A lysine on a helix of the putative zinc ribbon domain-containing protein offered a binder both a charged side chain and an accessible backbone. A phenylalanine and two threonines lay beside it, and the wider site included a strand bearing methionine and proline. The binder designed against this target was a nanobody (VHH).

Target sequence: MKCESCGMPMGKPEDYGAGKVGNKYCRYCTDPKGNLKSREEVRRGWAQFVMKTTGKSQEEAEKSIDAEMKRMPAWKS

Starting nanobody: EVQLVESGGGLVQAGGSLRLSCAASGFDFENDYFGWYRQAPGKQRVVVASIYDDDRISYPDSVKGRFTISRDNAKNTVYLQMNSLKPEDTAVYYCAKLEYSPSEDDHWGQGTQVTVSS

Computed backbone of the complex, before any changes:
């Protein structure tokens, strides 16, 4: 299963929001109760991770993530 | 307790090679993100390689083609192979266990010095 917010693969129970297998969203995109975070909270966390793993500027990271988020089931219009 | 111990640093002539090792303990190694970072005197610590939980890899252009990150899950060890070393690669190199969540701190080793002489 892939997270419908960020596309992360969820292969183990701990990957799911609140450890609940069958949750549409991963543990990184959800609060401790397993509920999807706001779009801005997800965007911020995703951008920080891209910056530290690639060395991109905040603007570059956010721009690439905005394009990807538009395609995700949770965030498309 | 998460522990990361770097080794393999030293003095090498320009054009030479070094392999750094990062021995990890205190966590489930297979499901984690790792990176190698370096900090030259008077400069900010910057990423030079990262490896994701699914073995996807990223390098900045400054080291692409010269540095290779890898991991051995059986040995709980992350490696950095550094080839064609240049004096500008001189820095303290750190291994990091990277946390995806911004509310969780990354974990850092103590660092290992790499000095590349001209």
């Amino acid at each position: 299963m892939k997270c419908e917010s960020c596309g992360m693969p969820m292969g183990k129970p701990e990957d799911y929001g609140a450890g609940k297998v069958g949750n549409k969203y991963c543990r990184y995109c959800t609060d401790p109760k397993g509920n999807l975070k706001s779009r801005e909270e997800v965007r911020r966390g995703w951008a920080q991770f891209v910056m530290k793993t690639t060395g991109k500027s905040q603007e570059e990271a956010e721009k690439s993530i905005d394009a990807e988020m538009k395609r995700m089931p949770a965030w498309k219009s | 307790e998460v522990q990361l111990v770097e080794s393999g640093g030293g003095l090498v002539q320009a054009g030479g090679s070094l392999r750094l090792s990062c021995a990890a303990s205190g966590f489930d190694f297979e499901n984690d993100y790792f990176g190698w970072y370096r900090q030259a005197p008077g400069k900010q610590r910057v990423v030079v390689a990262s490896i994701y939980d699914d073995d996807r890899i990223s390098y900045p252009d400054s080291v692409k083609g010269r540095f290779t990150i890898s991991r051995d899950n059986a040995k709980n060890t992350v490696y950095l192979q550094m080839n064609s070393l240049k004096p500008e690669d001189t820095a303290v190199y750190y291994c990091a266990k990277l946390e995806y969540s911004p509310s969780e701190d990354d974990h850092w080793g103590q660092g290992t010095q790499v000095t590349v002489s001209s």

Every structure and binding outcome described here was computed, and none was measured. Residues are numbered sequentially along each chain, without an antibody numbering scheme.

In the starting model, that lysine, Lys52, formed a salt bridge with binder Asp106 and backbone-mediated hydrogen bonds with binder Tyr37 and Glu99. Target Thr53 lay against binder Val47, Ser50 and Tyr52, while binder Tyr33 and Tyr100 covered target Phe49.

## Variant 1: S50E+E99D

Pairing S50E in CDR2 with E99D in CDR3 was predicted to be strongly deleterious relative to the starting design. Binder Ser50 had hydrogen-bonded to the backbone of target Thr53, and Glu99 had used its own backbone to bond with target Lys52. The variant could not be placed reliably and was dropped. A long, charged glutamate may have fitted poorly in the serine's place, but neither swap was tested alone.

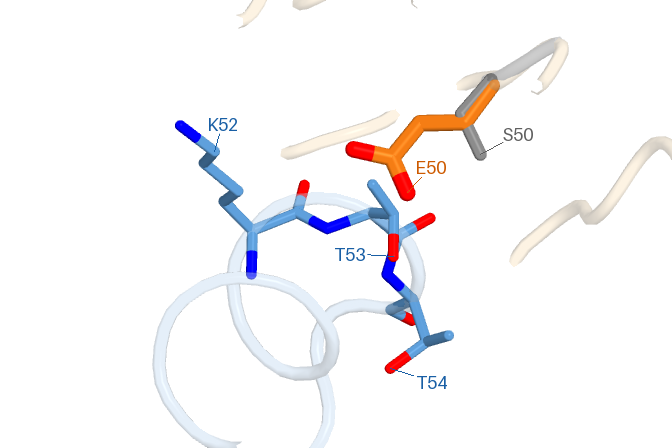
S50E laid onto the earlier pose, with the old side chain gray, the new one orange, and target Lys52, Thr53 and Thr54 blue. Dashes in these pictures mark polar contacts in a single prediction; only those that persist from model to model count as bonds in the text.

## Variant 2: Y100R

The CDR3 swap Y100R outperformed the starting design in silico. Tyrosine had rested against target Tyr28 and Phe49; arginine kept those contacts and also reached target Met8. Its long chain and flat guanidinium group can lie along aromatic rings, which may explain the gain. This became the best design so far.

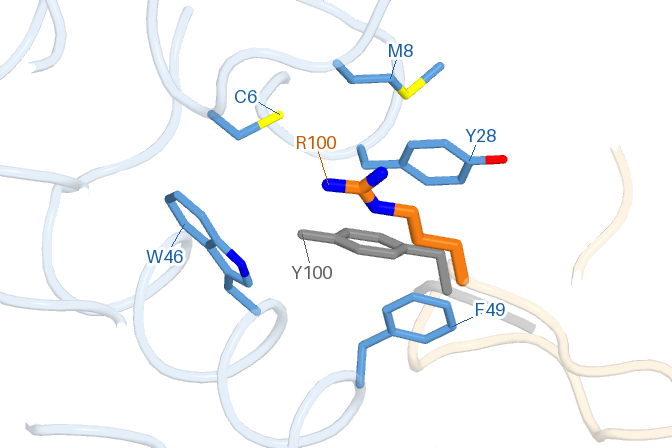
Y100R among target Cys6, Met8, Tyr28, Trp46 and Phe49.

## Variant 3: L98P

L98P, also in CDR3, was expected to hurt binding and was not kept. Leucine had only grazed target Lys52 and Thr53, whereas proline sat against target Phe49 and Lys52. Salt bridges also appeared from binder Asp28 to target Lys12 and from binder Glu104 to target Arg27. These added contacts did not explain the poorer result.

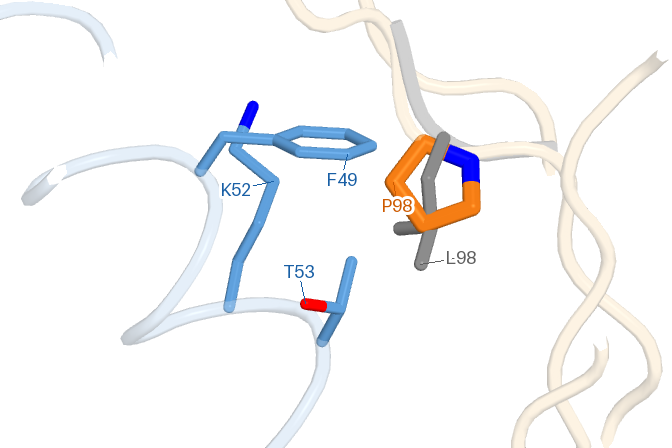
L98P beside target Phe49, Lys52 and Thr53.

## Variant 4: S50N

With S50N, the nanobody underperformed the best design so far in silico. Asparagine still touched target Thr53 but lacked serine's hydrogen bond to its backbone, and neighbouring binder Tyr52 lost its hold on the same threonine. The larger amide probably could not reproduce the geometry of the small hydroxyl. Serine was retained.

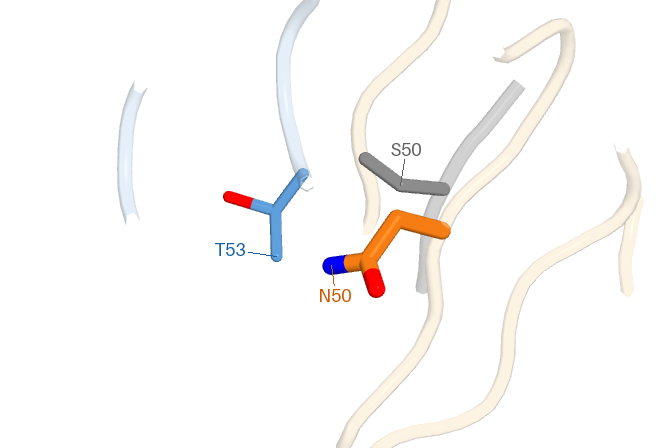
S50N next to target Thr53.

## Variant 5: D32S

The CDR1 swap D32S was predicted to be neutral. Neither side chain made a lasting contact with the target. Elsewhere, binder Asp28 gained a salt bridge to target Lys12 and binder Tyr52 met target Phe49, while binder Val47 left target Thr53. The swap was not adopted.

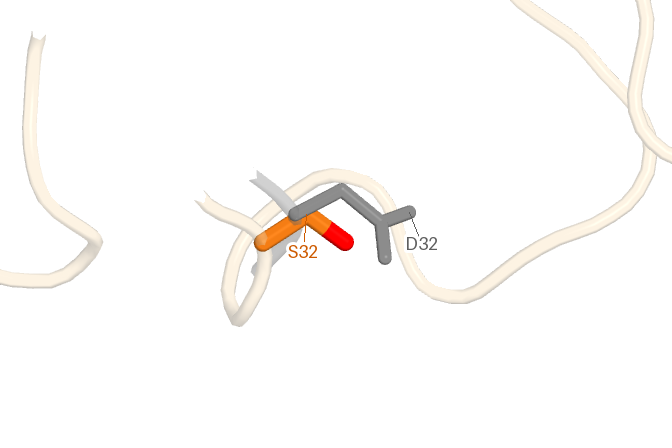
D32S, with no target residue near enough to be drawn.

## Variant 6: Y52F+D54E+L98P

Together, Y52F+D54E+L98P were predicted to be beneficial. In CDR2, binder Tyr52 had hydrogen-bonded to target Thr53; phenylalanine, lacking the hydroxyl, lay instead on target Met8 and Pro9, a suitably nonpolar surface. Binder position 54 had no stable contact before or after, and Pro98 nestled against target Phe49, Lys52 and Thr53. Binder Tyr33 also reached target Met8, and binder Asp28 paired with target Lys12.

Because L98P alone had been unfavourable, the CDR2 swaps presumably either outweighed it or altered its effect. All three were carried forward.

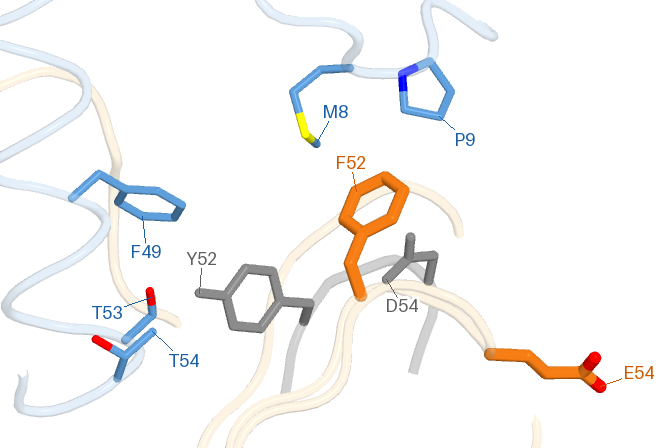
Y52F and D54E with target Met8, Pro9, Phe49, Thr53 and Thr54.

## Variant 7: D105K

Reversing a CDR3 charge with D105K was expected neither to help nor to hurt. Neither residue engaged the target consistently, which probably accounted for the tolerance, although binder Arg56 lost contact with target Pro9. Aspartate stayed.

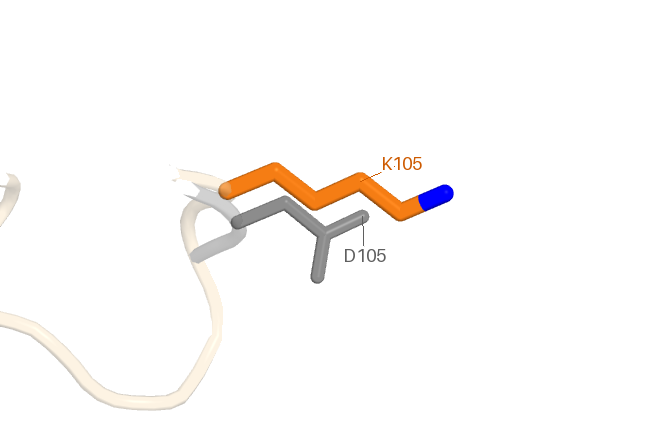
D105K, with no target residue within drawing range.

## Variant 8: S50D+F52I+S58G

The CDR2 combination S50D+F52I+S58G underperformed by a wide margin in silico and was discarded. Asp50 lost serine's bond to target Thr53 and only brushed target Thr54. Ile52 held target Pro9 but not Met8, and Gly58 gave up serine's contact with Thr54. Binder Tyr37 also shifted its hydrogen bond from the backbone of target Lys52 to that of Thr53, and the salt bridge to target Lys12 disappeared. A new one, from binder Asp53 to target Lys2, apparently could not compensate.

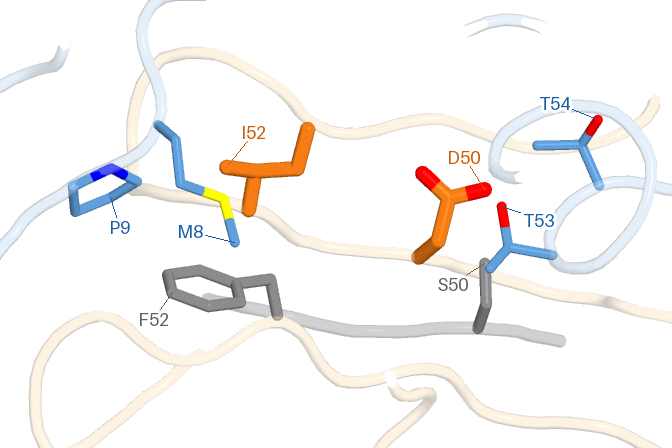
F52I and S50D near target Met8, Pro9, Thr53 and Thr54.

## Variant 9: S50N+S58T

S50N+S58T was predicted to be deleterious. Binder Thr58 touched target Thr54 just as serine had, but Asn50 again lacked the hydrogen bond to target Thr53, and binder Phe52 slipped off target Met8. The resemblance to S50N alone suggested that asparagine was the liability. Both serines were kept.

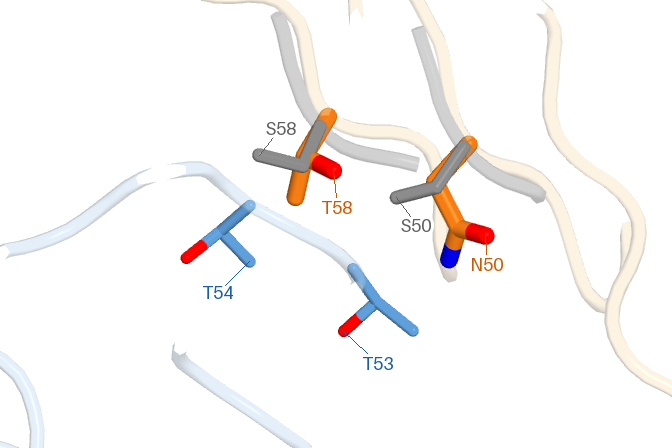
S58T and S50N beside target Thr53 and Thr54.

## Variant 10: Y33R+E99L+D106E

Introducing Y33R+E99L+D106E was expected to hurt binding severely. Binder Tyr33, in CDR1, had spanned target Met8 and Phe49, while Glu99 and Asp106 had held target Lys52. No dependable binding pose emerged, so the loss could not be traced to any one swap, and none was kept.

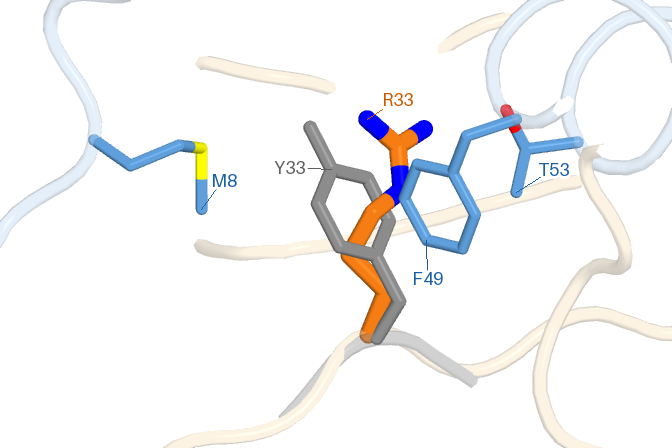
Y33R laid onto the earlier pose, with target Met8, Phe49 and Thr53.

## Variant 11: D106E

On its own, D106E underperformed the best design so far in silico. Glutamate preserved both the packing and the salt bridge with target Lys52, so the contacts gave no explanation. Its extra methylene may have made the pairing more strained or more flexible. Aspartate was retained.

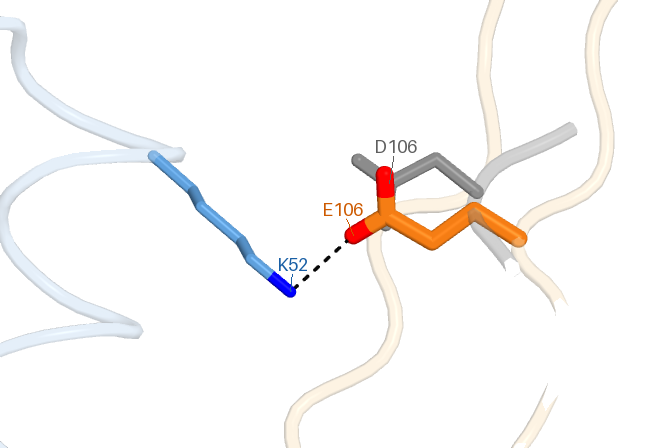
D106E beside target Lys52.

## Variant 12: Y33R+R56L+D106G

The swaps Y33R+R56L+D106G, one in each CDR, were predicted to be highly deleterious. They removed the ring lying on target Met8 and Phe49 and the carboxylate paired with target Lys52. Also gone was binder Arg56, which had bonded to the backbone of target Gly7 and touched Pro9, albeit near the like charge of target Lys2. The variant's placement was too uncertain to reveal new contacts, and it was set aside.

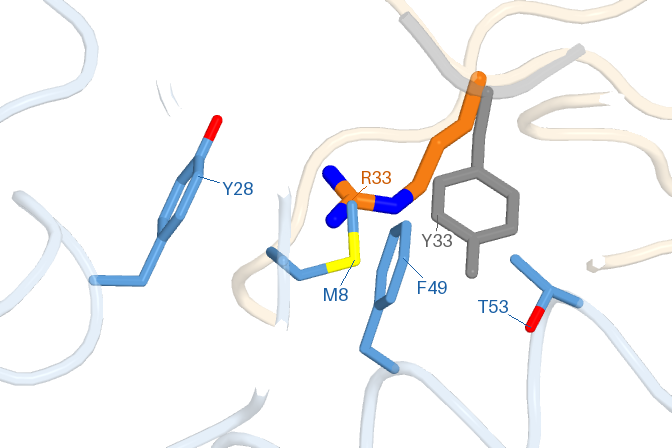
Y33R superimposed on the earlier pose, near target Met8, Tyr28, Phe49 and Thr53.

## Variant 13: N31Y+F52V+D106E

N31Y+F52V+D106E underperformed badly in silico and was rejected. Binder Asn31 had only skimmed target Gly11, Lys12 and Asp15, and tyrosine added bulk there. Valine may have been too short to replace Phe52 across target Met8 and Pro9, and D106E had already been unfavourable alone. Without a trustworthy model of the complex, the cause remained uncertain.

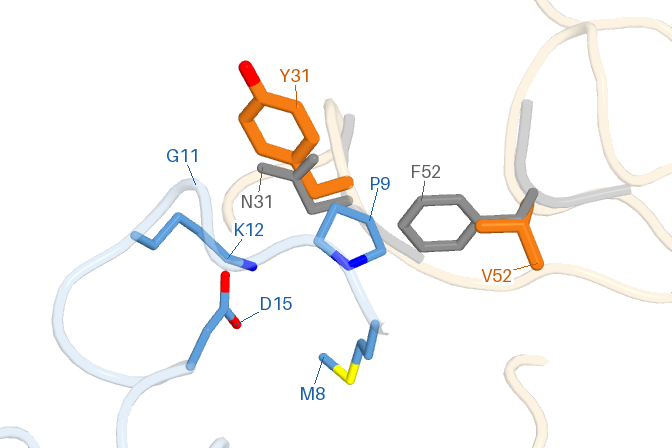
N31Y and F52V with target Met8, Pro9, Gly11, Lys12 and Asp15.

## Variant 14: N31G+D32S

In CDR1, N31G+D32S was expected to help. Glycine gave up asparagine's marginal contacts, and position 32 still had no steady partner, so direct contacts did not account for the gain. D32S had been neutral in an earlier background, hinting that glycine's backbone freedom mattered, although N31G was never isolated. Both swaps entered the best design so far.

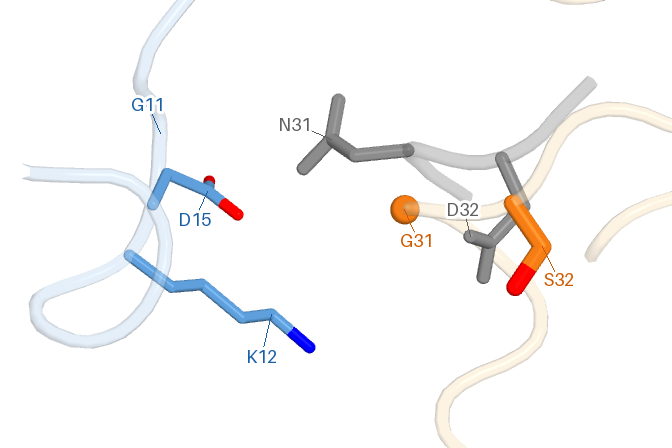
N31G and D32S near target Gly11, Lys12 and Asp15.

## Variant 15: F34M

The neighbouring swap F34M was predicted to be beneficial and was carried forward. Neither residue made a persistent target contact. The only new feature, the approach of binder Asp28 to the like-charged target Asp15, would ordinarily be unfavourable. The benefit may therefore have been indirect, perhaps arising from packing beneath CDR1.

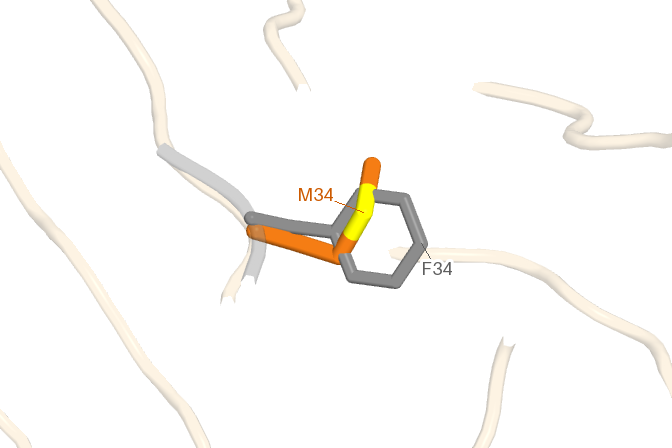
F34M, with no target residue close enough to show.

## Variant 16: E104D

Shortening a CDR3 side chain with E104D left the computed performance essentially unchanged. Glutamate had formed a salt bridge with target Arg27, whereas aspartate found no steady partner, suggesting that this bridge contributed little. Glutamate remained.

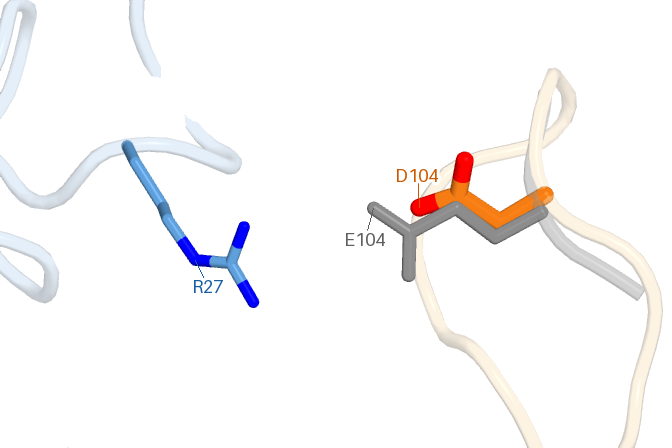
E104D and target Arg27.

## What the predictions favoured

The best design overall carried N31G+D32S+F34M+Y52F+D54E+L98P+Y100R. It far outperformed the starting nanobody in silico, and its interface was predicted with confidence.

Final sequence: EVQLVESGGGLVQAGGSLRLSCAASGFDFEGSYMGWYRQAPGKQRVVVASIFDEDRISYPDSVKGRFTISRDNAKNTVYLQMNSLKPEDTAVYYCAKPERSPSEDDHWGQGTQVTVSS

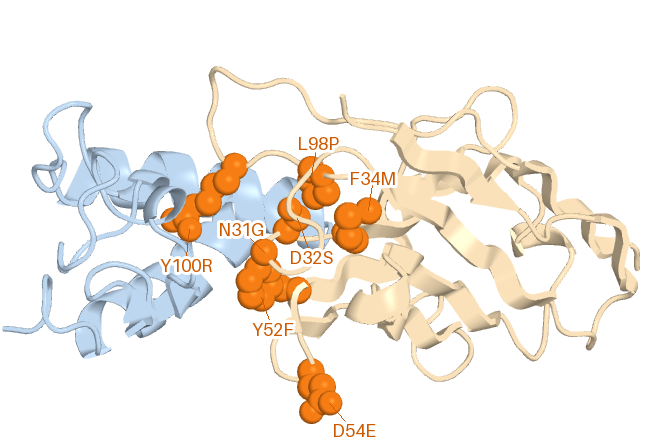
The final complex, with the target pale blue, the binder pale orange and the side chains that differ from the start as orange spheres.

On the target's helix, the predictions favoured short polar side chains: binder Asp106 opposite target Lys52, and binder Ser50 against the backbone of target Thr53. Binder Tyr37 and Glu99 supplied further hydrogen bonds to the lysine. Across target Met8, Pro9, Tyr28 and Phe49, the preferred binder had aromatic rings at positions 33 and 52 and arginine at 100. Binder Pro98 was favoured only alongside Y52F+D54E. Away from direct contact, the models preferred Gly31 with Ser32, and Met34, and tolerated the swaps tried at 104 and 105.

The predictions argued against replacing binder Ser50 with a larger or acidic residue, and against lengthening Asp106 even with its charge preserved. Variants lacking the ring at binder position 33 or 52 also fared very poorly, although each carried other swaps as well.